# Changing a minibinder against Candida glabrata Aim41

The target is Altered inheritance of mitochondria protein 41, mitochondrial, from Candida glabrata.

Target sequence: NSTIYNNVIGTLKKDLKEAMSTKDALKKTAIKSILSTIKNNEIDAKDKSLLDEYSLHDAFTKMVAQRNDSIKEFIANKRDDLAEKDKQEIEVINKYLKELPVSSAEDLKTKATEYLKQLQESEPNLQLKQLFGKVDWDALTKDWKASQKSIRTTIVSEFKNIFKS

Starting binder sequence: SDDDDDDFDLIDDDDPEEEQRINLEIFLYRKLIRIRKAPKLSPEIKKYKESEIRRYLKFGFSIKEIKRFLRRLQRFLRRALR

Predicted starting complex, target first:
Amino acid sequence: NSTIYNNVIGTLKKDLKEAMSTKDALKKTAIKSILSTIKNNEIDAKDKSLLDEYSLHDAFTKMVAQRNDSIKEFIANKRDDLAEKDKQEIEVINKYLKELPVSSAEDLKTKATEYLKQLQESEPNLQLKQLFGKVDWDALTKDWKASQKSIRTTIVSEFKNIFKS
Amino acid sequence: SDDDDDDFDLIDDDDPEEEQRINLEIFLYRKLIRIRKAPKLSPEIKKYKESEIRRYLKFGFSIKEIKRFLRRLQRFLRRALR
Repeated sequence: NSTIYNNVIGTLKKDLKEAMSTKDALKKTAIKSILSTIKNNEIDAKDKSLLDEYSLHDAFTKMVAQRNDSIKEFIANKRDDLAEKDKQEIEVINKYLKELPVSSAEDLKTKATEYLKQLQESEPNLQLKQLFGKVDWDALTKDWKASQKSIRTTIVSEFKNIFKS
Repeated sequence: SDDDDDDFDLIDDDDPEEEQRINLEIFLYRKLIRIRKAPKLSPEIKKYKESEIRRYLKFGFSIKEIKRFLRRLQRFLRRALR
């Protein structure tokens, strides 16, 4: 596990103890959910060296997305009280998400767009399969501060928009 | 192991009953969304499981009964989505 990974877990455990002591039910529930998700990911991981700040970013991003989905459902069922609780949980999760030294989805989209536009100028007939064979993944993950999986997903999405003609 | 961050087993028994029920209700809605989005489930199974979840949302089941249902539903999803 990376130093950043271990530090974030330590902070979460400290914040949970504080939330329990002050009887902050919202923070307690949110932080327990975060720690449970992290624990499940640790159990499922084939290689614990892959447990780093990128794995935490992916986990927290997914948790936020799930809560945004449930907010839509709560509003559809006229349960604004439950939607508000999920909005507040998202705020707690985002506190930890923002502290990670990992590029946001918006930043990654921007970097991918610029990268693909430069490739389109020099190789306008480039196919996606050929592009992936040319990518220096070690360089991109370091420069873009993102996992190879995130970069690949973003390039696939943006490739369609840029190489459409 | 799943995309679901469900922690219903970690609900604090010392919390007021109302707060426990609110959290269980949130978990039921999250399962409803998971069922709705599941690509490997037939429309008939989705409709049945969604109606089952809505019954637990509508009627006055005990906290223990809702937790038992959620555990059963979680096991179903693990097998169905493998």

All structures and binding outcomes here are computed predictions, not measurements.

## E19F+I22E+R30Q

Q: How does E19F+I22E+R30Q, in the binder's first helix, compare with the starting design, the initial incumbent?

A: It probably ranks worse and is dropped. F19 spreads over target A25, L26, T29 and K85, and E22 pairs with target K85. Q30, however, loses arginine's salt bridges to target D86 and E89, which may outweigh those additions.

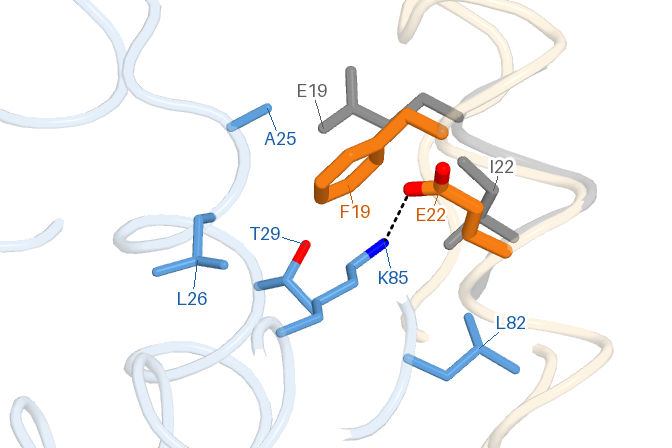
E19F and I22E near target A25, L26 and K85, with old side chains gray, new ones orange and target residues blue. Dashes in these pictures mark polar contacts in a single prediction; the text counts only contacts that most of the models share.

## I26N+I33H

Q: What follows from I26N+I33H in the first helix?

A: A large predicted loss, so the incumbent stays. I26 originally nestles against target F74, L82 and K85, and I33 against target D69, S70 and E73. The candidate cannot be placed reliably. Polar replacements plausibly disrupt this packing, though neither can be blamed alone.

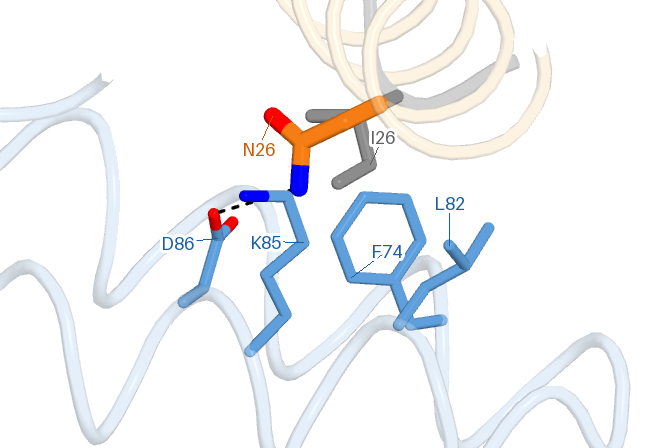
I26N with target F74, L82, K85 and D86.

## S1D+L10D

Q: How does S1D+L10D, in the binder's opening loop, fare?

A: Predicted affinity is probably lower, and neither change is kept. D1 finds no lasting partner. D10 retains the backbone hydrogen bond to target K32 and adds a bond to target S36. These contacts do not explain the decline.

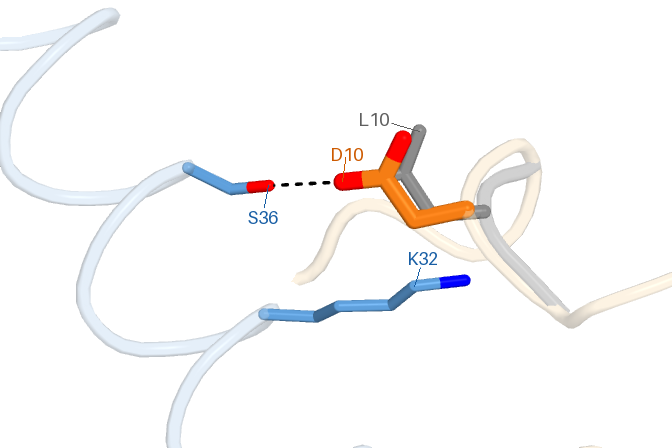
L10D beside target K32 and S36.

## L10N+Y29F+L32K

Q: What does L10N+Y29F+L32K do across the loop and first helix?

A: It ranks about the same, leaving the incumbent in place. N10 rests against target K32, and the new lysine forms a salt bridge with target E73. F29, lacking tyrosine's hydroxyl, loses target N77 but keeps E73, F74 and L82, suggesting that the hydroxyl is dispensable.

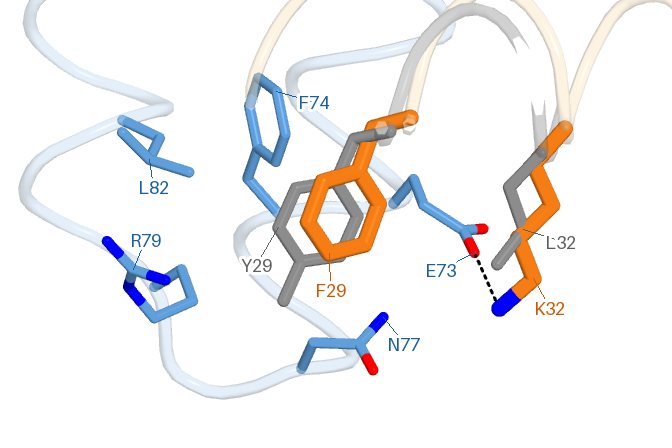
Y29F and L32K near target E73, F74, N77 and L82.

## D7E+L10N+N23D

Q: Where does D7E+L10N+N23D rank?

A: Slightly worse, so it is set aside. In the loop, the longer E7 reaches target R67, and N10 hydrogen-bonds to target K32 and S36. On the helix, D23 pairs with target K85. The added contacts look favorable and leave the result unexplained.

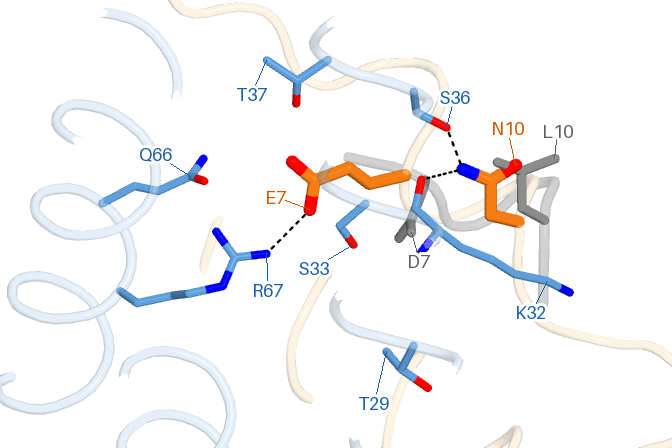
D7E and L10N with target K32, S33, S36 and R67.

## S1Y+R30H

Q: How does the modelled interface respond to S1Y+R30H?

A: It holds about level, and the incumbent remains. The pose shifts, with Y1 touching target I43. H30 trades arginine's salt bridges for a hydrogen bond to target D86, but also removes a positive charge near target R67. These effects may offset each other.

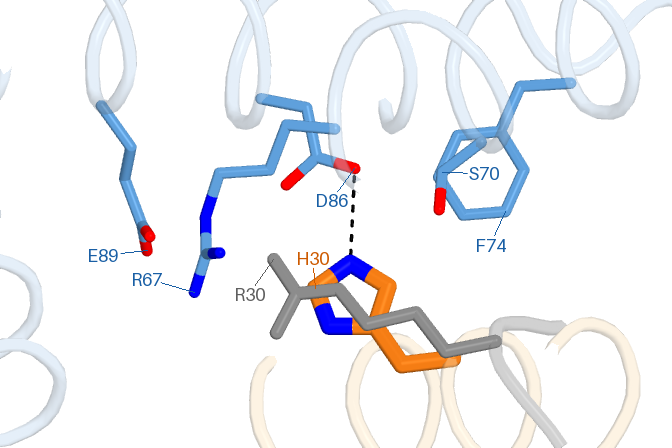
R30H among target R67, D86 and E89.

## S1Y+L32R

Q: What comes of S1Y+L32R?

A: The candidate is slightly inferior by the score and is discarded. Y1 has no stable partner this time, while R32 pairs with target E73. Binder I22 and Y29 lose contact with target K85 and L82 respectively, which may cost more than the salt bridge supplies.

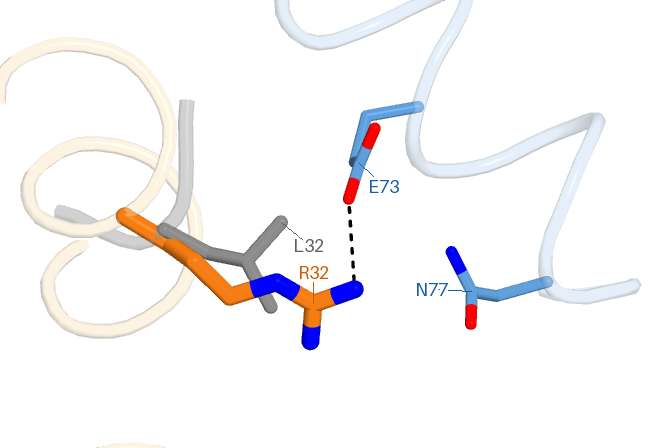
L32R beside target E73 and N77.

## S1R+I26V+K37H

Q: What happens to predicted affinity with S1R+I26V+K37H?

A: It is slightly lower, so the incumbent stands. R1 gains a salt bridge to target D44, while H37 gives one up with target D69. The shorter V26 still touches target F74 but no longer L82 or K85. Either loss could contribute.

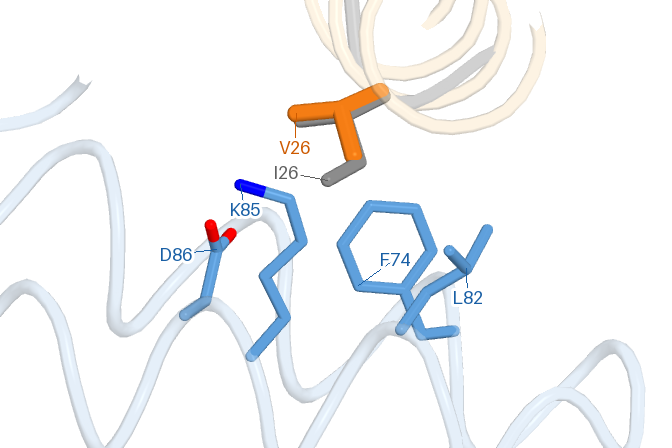
I26V with target F74, L82 and K85.

## S1D+L32K+R72Q

Q: How does S1D+L32K+R72Q compare with the incumbent?

A: It roughly ties by the score and is not adopted. Neither D1 nor Q72, in the third helix, engages the target steadily. The pose shifts, the new lysine pairs with target E73, and binder F8 meets target L35, S36 and K39, all without evident benefit.

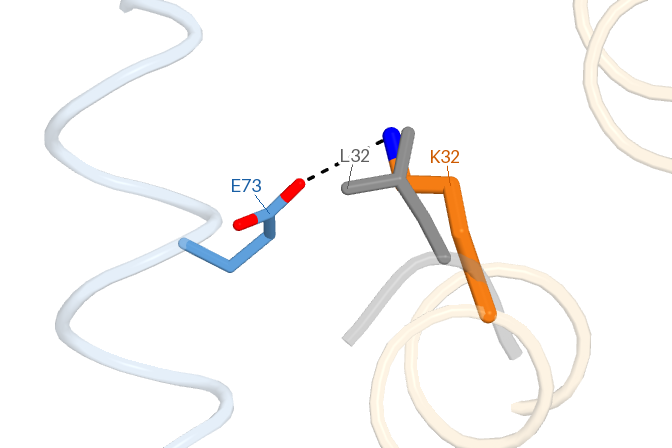
L32K beside target E73.

## D4N+D12Y+Y29I

Q: What is the effect of D4N+D12Y+Y29I?

A: The modelled interface deteriorates, and the starting design remains the incumbent. N4 hydrogen-bonds to target D44. Y12 lies against target M20, K28 and K32 but forfeits the salt bridge to K28, while I29 loses target N77 and L82. The missing charge or isoleucine's shorter reach may be responsible.

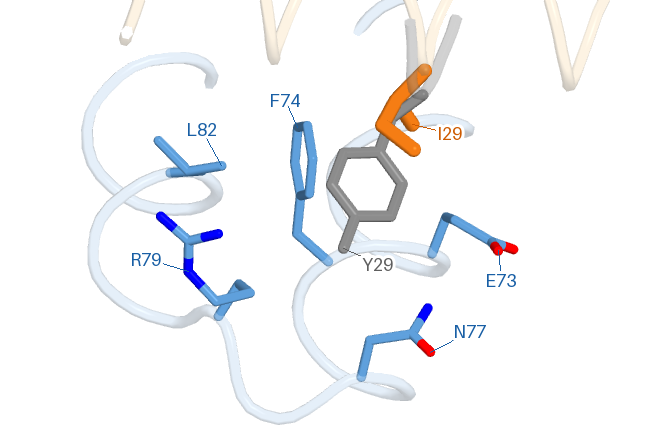
Y29I near target E73, F74, N77 and L82.

## F8Y+E19F+I22E

Q: How does F8Y+E19F+I22E fare?

A: It ranks better and becomes the incumbent. Y8 makes no lasting contact. Where E19 only grazes target A25, F19 covers A25, L26 and K85. E22 touches target L82 and forms a salt bridge with K85, despite the nearby negative D81.

The same helix changes appear in the first candidate, which points to R30Q as the liability there, although F8Y also differs.

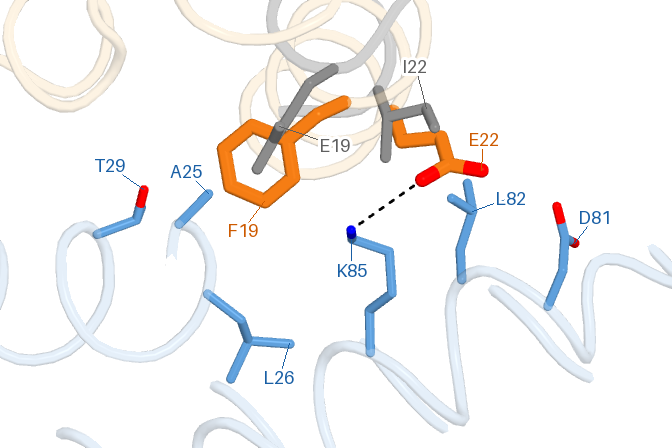
E19F and I22E with target A25, L26, D81, L82 and K85.

## Y29M+Q74E

Q: What does Y29M+Q74E bring?

A: A slight predicted gain, and both changes carry forward. M29 keeps target E73 and F74 and exchanges N77 for S70. Flexible methionine may fit this surface more comfortably. E74, in the binder's third helix, has no regular target partner, but its contribution cannot be excluded.

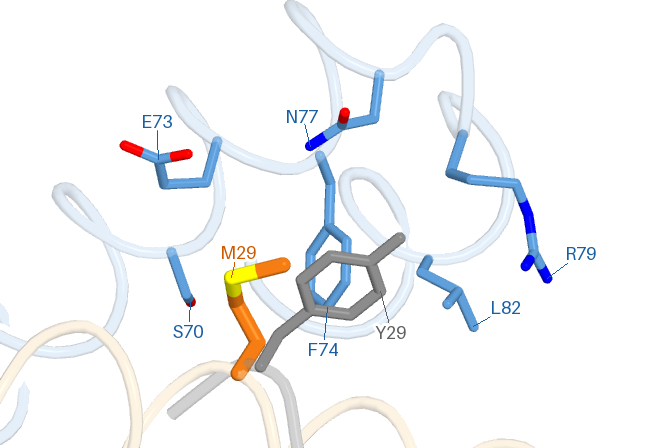
Y29M near target S70, E73, F74 and N77.

## F19E+E22P+M29Y

Q: Where does F19E+E22P+M29Y, all in the first helix, rank?

A: Worse, so the incumbent is retained. E19 keeps target A25 but loses L26 and K85. P22 cannot form the salt bridge to target K85, and proline may strain the helix. Y29 regains target N77 and L82, but the pose shifts and binder E25 and I33 lose some packing.

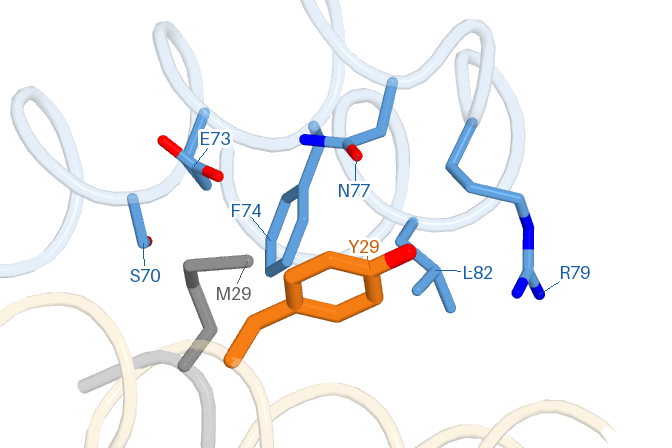
M29Y with target S70, E73, F74, N77 and L82.

## D4Y+F19I+E22D

Q: What does D4Y+F19I+E22D do to predicted affinity?

A: It is higher, making this candidate the incumbent. Whereas D4 only brushes target N40, Y4 lies along N40, I43 and D44 and hydrogen-bonds to D44. Neighboring binder D3 and D5 gain contacts with target K39. I19 touches only target A25, and D22 preserves the salt bridge to target K85. Better loop anchoring is a plausible cause, though no change is isolated.

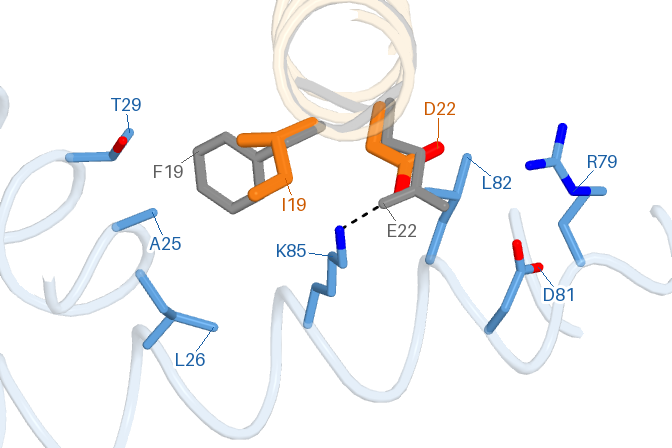
E22D and F19I near target A25, L26, D81, L82 and K85.

## Y4F+L10N+I26K

Q: How does Y4F+L10N+I26K compare?

A: It ranks about level and is not taken up. F4 loses tyrosine's packing and its bond to target D44, while N10 bonds to target S36. K26 keeps contact with target F74 and K85 and reaches E89 for a salt bridge. Lysine's long carbon chain may supply packing that asparagine and valine cannot, with its charge perhaps offsetting losses in the loop.

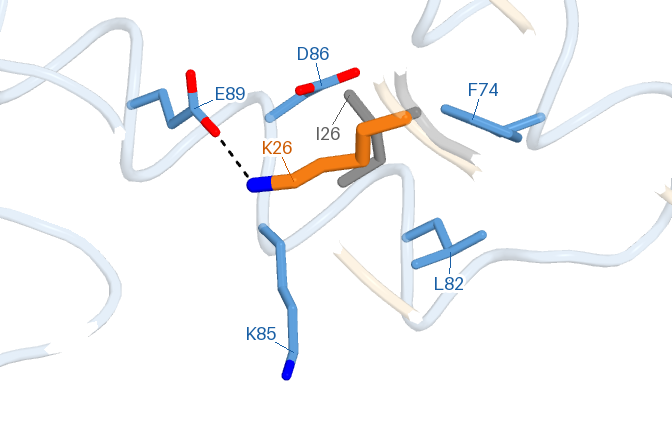
I26K among target F74, K85, D86 and E89.

## The resulting design

The best design carries D4Y+F8Y+E19I+I22D+Y29M+Q74E relative to the start. It ranks far better than the starting design, and its interface is predicted with confidence.

Final sequence: SDDYDDDYDLIDDDDPEEIQRDNLEIFLMRKLIRIRKAPKLSPEIKKYKESEIRRYLKFGFSIKEIKRFLRRLERFLRRALR

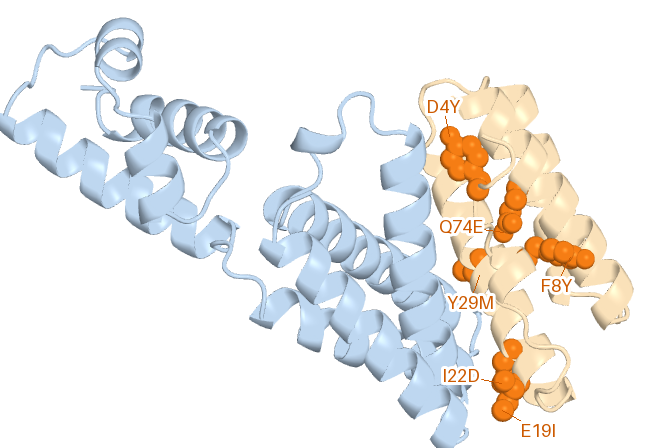
The whole final complex, with the target pale blue, the binder pale orange and side chains that differ from the start as orange spheres.

## What this target wants from a binder

The predictions favor a helix with nonpolar side chains at its center: binder I26 against target F74, L82 and K85, and M29 and I33 around target S70 and E73. Lysine at 26 and phenylalanine at 29 appear tolerated. The higher-ranked designs also combine a hydrophobic residue at 19, near target A25, with an acid at 22 facing target K85.

Complementary charges surround this patch. Binder E25 meets target R79, R30 meets target D86 and E89, R36 meets target E73, and K37 meets target D69. In the loop, the models favor tyrosine at 4 beside target N40, I43 and D44, with acids at 5 for target K39 and at 12 and 15 for target K28.

Because the changes come in groups, the cautions are inferences. The predictions disfavor short side chains at binder position 26, especially asparagine combined with histidine at 33, as well as proline at 22, isoleucine at 29, glutamine at 30 and loss of the acid at 12. Extra salt bridges, such as from position 32 to target E73, bring no reliable predicted gain.